The target was a RelE/ParE family toxin of a type II toxin-antitoxin system from Endozoicomonas: MKVRLSVAARDDYRKIATYLDEHCPAVTDRILDTLKFNLDRLQDHPMAGNKVGRYRKIQVVGTPYVMYYLLTTSELLVVRIFHEKQKR

The starting binder was a nanobody, numbered sequentially along its chain: EVQLVESGGGLVQAGGSLRLSCAASGRTDDLDRMGWFRQAPGKERTFVARINLEENKTYYADSVKGRFTISRDNAKNTVYLQMNSLKPEDTAIYYCAAHYITEDGTLSSYWGQGTQVTVSS

Computed backbone of the complex, before any changes:
Amino acid sequence: MKVRLSVAARDDYRKIATYLDEHCPAVTDRILDTLKFNLDRLQDHPMAGNKVGRYRKIQVVGTPYVMYYLLTTSELLVVRIFHEKQKR
Amino acid sequence: EVQLVESGGGLVQAGGSLRLSCAASGRTDDLDRMGWFRQAPGKERTFVARINLEENKTYYADSVKGRFTISRDNAKNTVYLQMNSLKPEDTAIYYCAAHYITEDGTLSSYWGQGTQVTVSS
């Protein structure tokens, strides 16, 4: 199954990276690598997230971030990446 | 499809300077951030400096602030690390790394092979 970030999720990713660089640049790569690792795991386990309406929600273990995604027949689309204390 | 090649490492005396280069080739249009990391013998690889290529903002580890400067040359797809006031503690293999997001929304990161910097007392 192919895993992709929506335009909005790419913006979320870039904002997360910028925030980390501005406040804690030594940890940016660890967080981004952990996001990538969780995306790669979702490729093999697309049903791992909990259903929330039409979305699935998964905690990015080891970070304060949550991913919301949609499944189609052939694709997993990450629609947003939020900090766990953010409202949608 | 991005290849990173570091150069400029070597042996230098404490207090000296070196300039490292990282040339990126291949599909470089999607590059988001480029940076430098270093790994001393028996230690974990640590962050040195990063540049956000869209905003031209730079970030440094506390241990190198005021001594190291990261910069770029867009015409050559090259990022530089100017290292001044070098200390023996700066001895390490220095790695270039790049992050990018493809037009399709895929995340990737690339690492160079590393260049040795040795600072003698």

The site combined a strand, K2 to L5, with a helical surface bearing basic R10 and R14, acidic D21, E22, D29 and D33, and nonpolar side chains including Y13, L32 and L39. All structures and binding outcomes here were computed, not measured. Each variant was compared with the parent, the best design up to that point.

## R50Y+T106S

Binder R50, in CDR2, formed salt bridges with target D21 and D29 and hydrogen-bonded to the P25 backbone; T106, in CDR3, grazed target V3. Predicted affinity was far lower. Y50 merely rested against D29, while S106 still grazed V3. Losing the charge between two carboxylates was the likely cause, though neither substitution was tested alone.

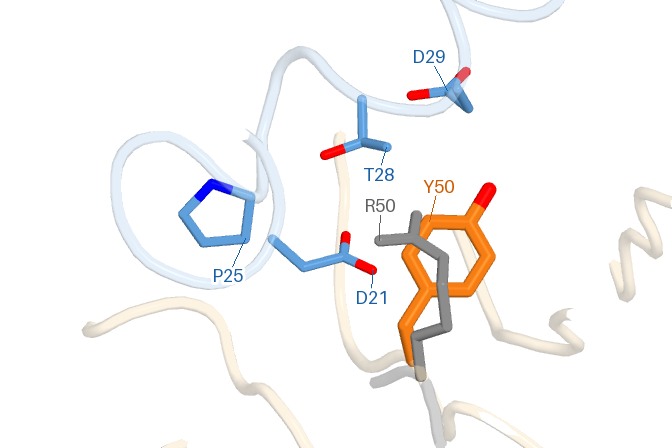
R50Y beside target D21, P25, T28 and D29, with the old side chain gray, the new one orange and target residues blue. Throughout, dashed lines are the polar contacts of just the one model drawn; the description keeps to bonds found in a majority of the models.

## L107M

In CDR3, L107 lay against target L5, Y13, K36 and L39. Methionine was predicted to be neutral. It traded L5 for L35, suggesting that this largely hydrophobic patch accepted either nonpolar shape.

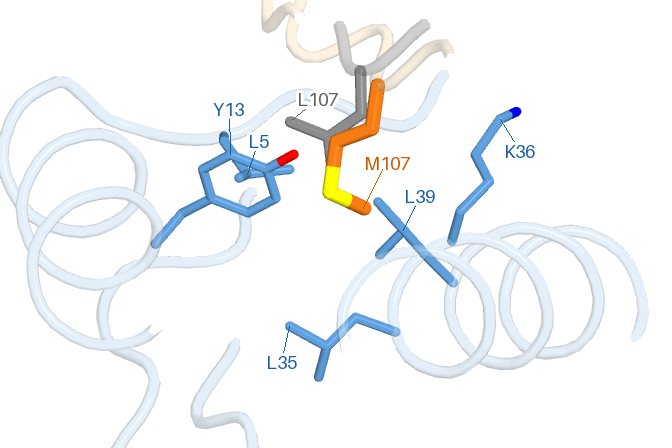
L107M among target L5, Y13, L35, K36 and L39.

## R33K

R33, in CDR1, paired with target D21, touched A17 and hydrogen-bonded to T18 and the R14 backbone. The variant scored below the parent. Lysine kept D21 and A17 but lost the hydrogen bonds, and binder E103 lost its own to target R10.

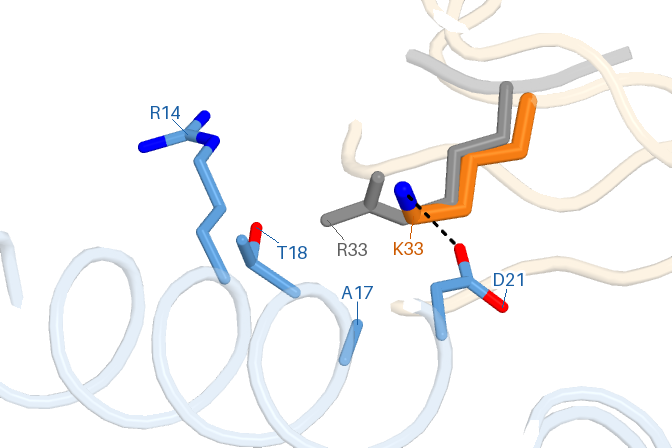
R33K near target R14, A17, T18 and D21.

## R33I

Isoleucine next replaced the same arginine, with its bonds to target R14, T18 and D21. Predicted affinity was essentially unchanged. I33 only brushed A17 and L32, but binder D32 gained a salt bridge to R14, and R50 a hydrogen bond to target T28. These may have compensated; lost hydrogen bonds alone could not explain the lysine result.

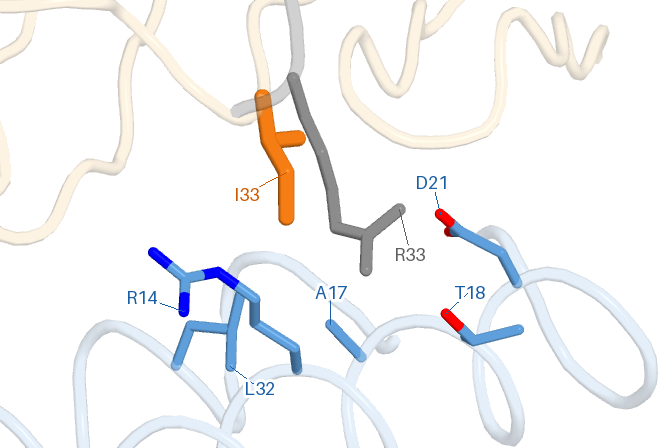
R33I near target R14, A17, T18, D21 and L32.

## E103Y

E103, in CDR3, hydrogen-bonded to target R10 through its backbone. Tyrosine scored level with the parent. The bond persisted, as suited a contact that needed no particular side chain.

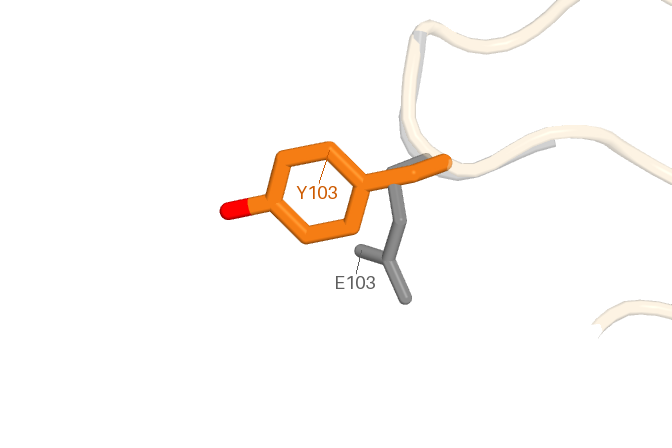
E103Y, with no target residue close enough to draw.

## I101L

The CDR3 residue I101 nestled against target R10, Y13 and R14. Leucine was expected to leave affinity about the same. It kept those partners, so the aromatic ring and arginine stems apparently accommodated either isomer.

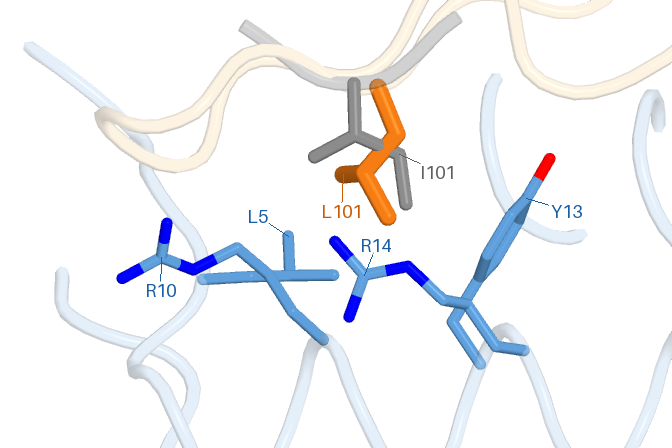
I101L with target L5, R10, Y13 and R14.

## T102S

Next door, T102 made only glancing contact with target R10. Serine was predicted to boost binding, and the variant became the parent. S102 remained peripheral, while binder D32 gained a salt bridge to R14 and R33 lost its hydrogen bonds to R14 and T18. Removing a branched side chain may have relaxed the loop, but the contacts offered no clear explanation.

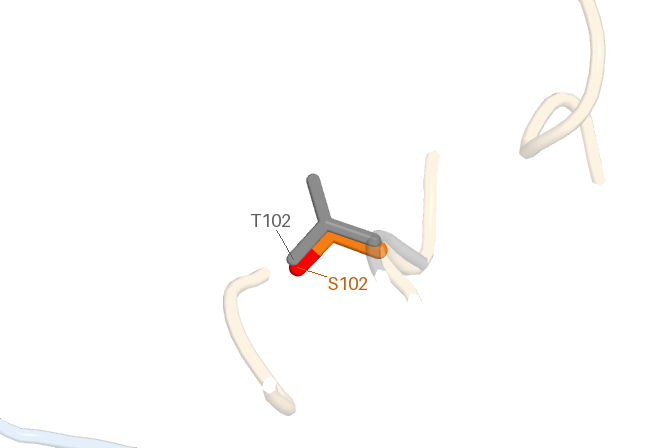
T102S, with no target residue within drawing distance.

## D32E+G105Y

D32, in CDR1, now paired with target R14, and G105, in CDR3, made a backbone-to-backbone hydrogen bond with target L5. Together the substitutions were expected to reduce affinity. E32 kept its bridge. Y105 reached V3, L5, L39 and D40, but the backbone bond disappeared, as did that of binder E103 to R10. The ring may have displaced the loop, though E32 could also have been responsible.

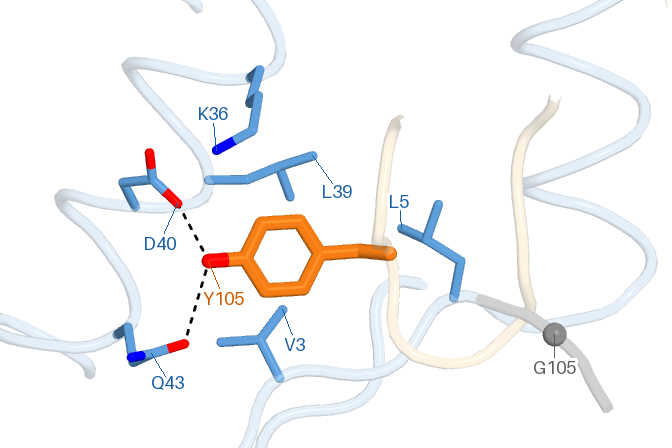
G105Y with target V3, L5, K36, L39, D40 and Q43, the old binder laid onto the new pose.

## E103M+T106V

Binder E103 held target R10 by its backbone, and T106 skimmed K2 and V3. The pair was predicted to be neutral. M103 preserved the bond and V106 stayed marginal, consistent with neither side chain contributing much.

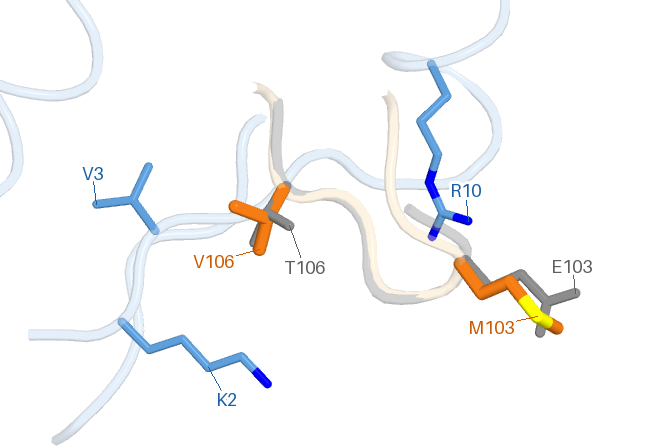
T106V and E103M near target K2, V3 and R10.

## N52P+D104L

N52, in CDR2, lightly touched target T18, while D104, in CDR3, formed a salt bridge with target K2. Predicted affinity was lower. Both new residues made only faint contact, and the K2 bridge vanished along with that between binder D32 and R14. Lost charge pairing was a plausible cause, but proline might also have strained CDR2.

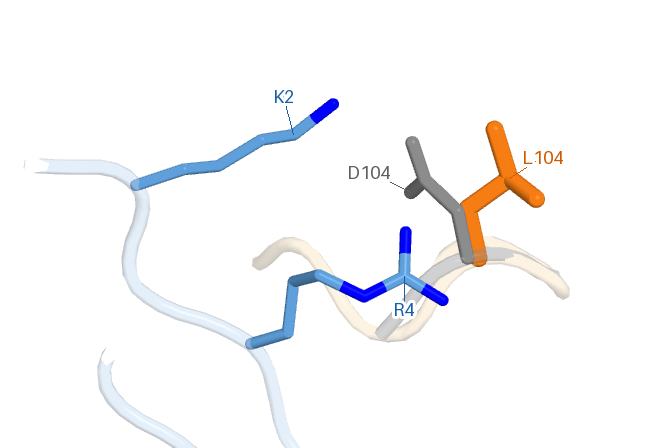
D104L beside target K2 and R4.

## Y59T+I101D

Y59, in CDR2, lay across target D21 and E22, and I101 against R10, Y13 and R14. This variant scored far below the parent. D101 formed salt bridges with both arginines, while T59 touched only P25. The new bridges perhaps could not repay the cost of desolvating a carboxylate and losing the aromatic ring, though the two effects were not separated.

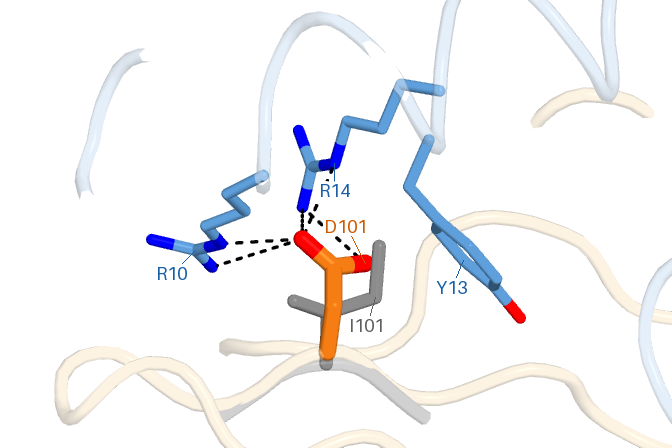
I101D with target R10, Y13 and R14.

## H99R

In CDR3, H99 hydrogen-bonded to target D29 and touched L32. Arginine was expected to enhance affinity and was carried forward. It retained L32, bonded to the D29 backbone and formed salt bridges with D29 and D33. A longer, reliably charged side chain probably suited these acids, one helical turn apart.

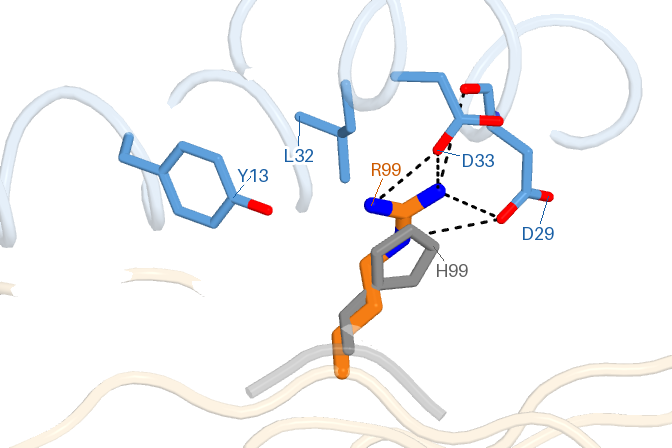
H99R with target Y13, D29, L32 and D33.

## D32E

The binder's D32, paired with target R14, was now changed alone. Glutamate was predicted to diminish binding. The bridge survived and neighbors even gained contacts, leaving the result unexplained. It did suggest that G105Y need not have caused the earlier decline.

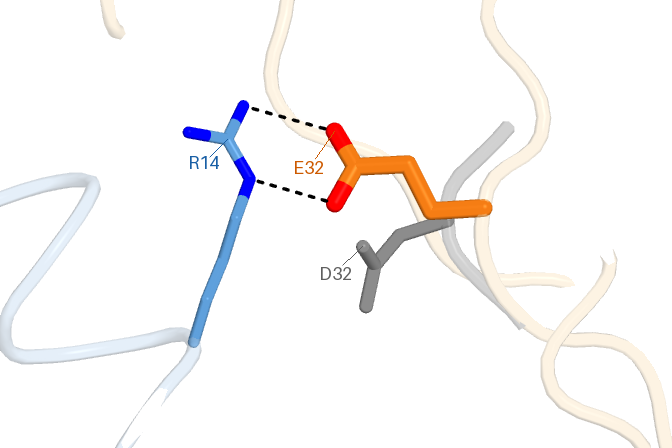
D32E facing target R14.

## N52Y

Binder N52 sat just within reach of target T18. With tyrosine, predicted affinity was much lower. Y52 hydrogen-bonded to D21 and the A17 backbone, but binder R33 lost both its D21 salt bridge and its A17 contact, and R50 no longer lay closely against D21. The ring seemingly crowded its neighbors at this acid.

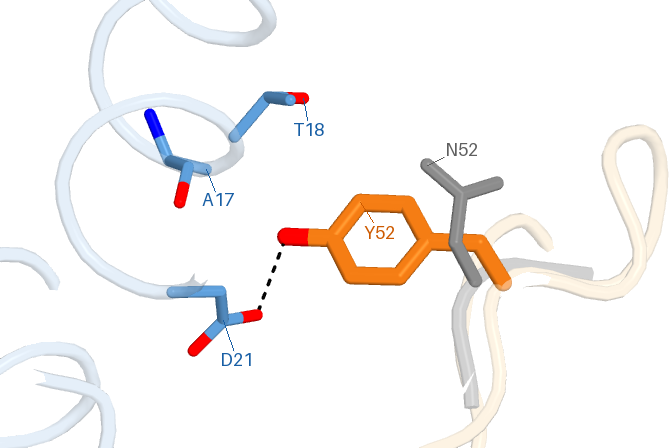
N52Y with target A17, T18 and D21.

## Y100T+S109K

Neither Y100 nor S109, both in CDR3, had a stable contact with the target. The pair was predicted to be beneficial and became the new parent. K109 formed a salt bridge with target D33, while T100 remained unengaged. Extra positive charge at the acidic patch was the simplest explanation, though T100 might have helped shape the loop.

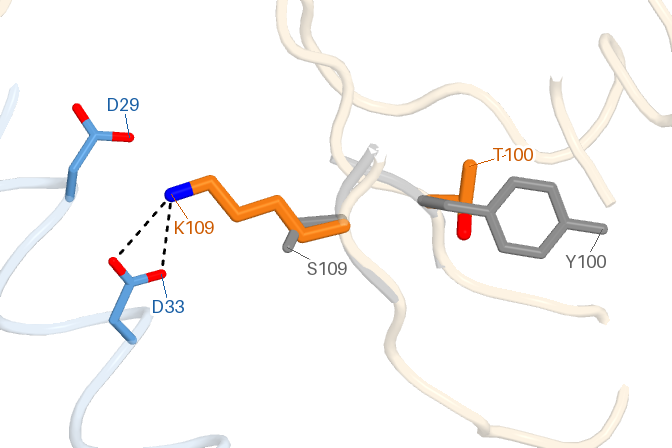
S109K and Y100T, with target D29 and D33.

## Y59F

In this parent, Y59 covered target D21, E22 and P25 and hydrogen-bonded to E22. Phenylalanine scored about the same. It lost that bond and the P25 contact but still covered both acids, implying that the hydroxyl was dispensable.

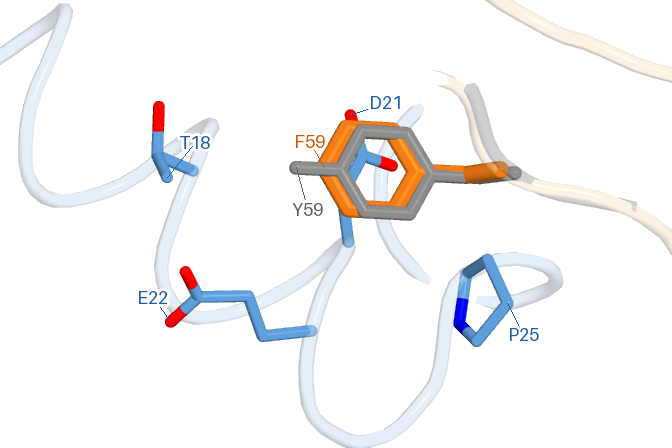
Y59F near target T18, D21, E22 and P25.

## R50K

Binder R50 still bridged target D21 and D29, bonded to the P25 backbone and touched T28. Predicted affinity held steady with lysine. K50 kept everything except the T28 contact, suggesting that positive charge and reach mattered more than the guanidinium group itself.

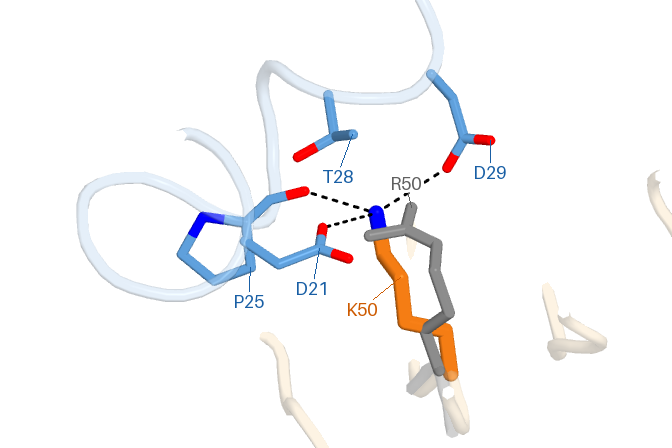
R50K with target D21, P25, T28 and D29.

## R50D+R99I

Between them, binder R50 and R99 paired with target D21, D29 and D33. Replacing both was predicted to be severely deleterious. The complex could not be modelled reliably, so no new contacts could be assigned. Removing both cations and adding an acid probably made the binder repel this surface.

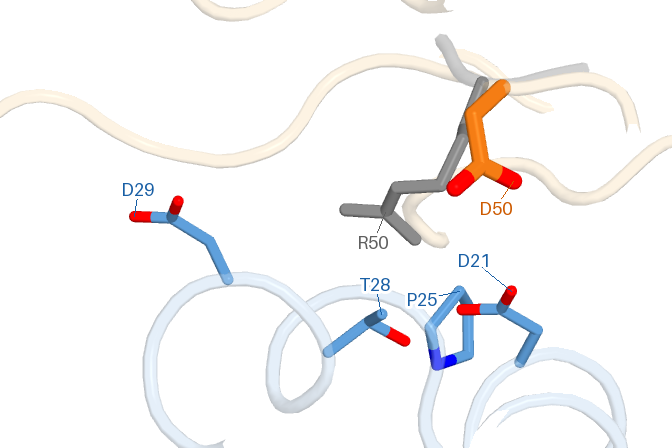
R50D with target D21, P25, T28 and D29.

## The resulting design

The best design carried H99R+Y100T+T102S+S109K and scored far above the start, with a confidently predicted interface: EVQLVESGGGLVQAGGSLRLSCAASGRTDDLDRMGWFRQAPGKERTFVARINLEENKTYYADSVKGRFTISRDNAKNTVYLQMNSLKPEDTAIYYCAARTISEDGTLSKYWGQGTQVTVSS

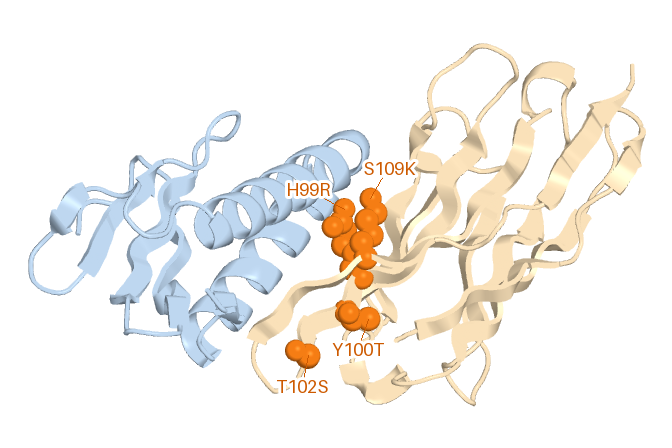
The final complex, with the target pale blue, the binder pale orange and side chains that differ from the start as orange spheres.

Above all, the predictions favored positive charge facing the target's acids: arginine or lysine at binder position 50 for D21 and D29, arginine at 99 for D29 and D33, and probably lysine at 109 for D33. Binder R33 and K57 also paired with D21 and E22, although position 33 tolerated isoleucine better than lysine.

Nonpolar contacts completed the modelled interface, with an aromatic ring at 59, isoleucine or leucine at 101, and leucine or methionine at 107. Framework F37 and F47 lay against target D29 and P25/A26 but were never varied. Aspartate was preferred to glutamate at 32, and serine to threonine at 102, while position 103 was permissive.

The predictions argued against tyrosine at 52 and, less certainly because the substitutions came in pairs, against removing the positive charge at 50, putting an acid at 101, or giving up binder D104 and G105 along the target's strand. New contacts were no guarantee of higher predicted affinity, particularly when they displaced existing ones.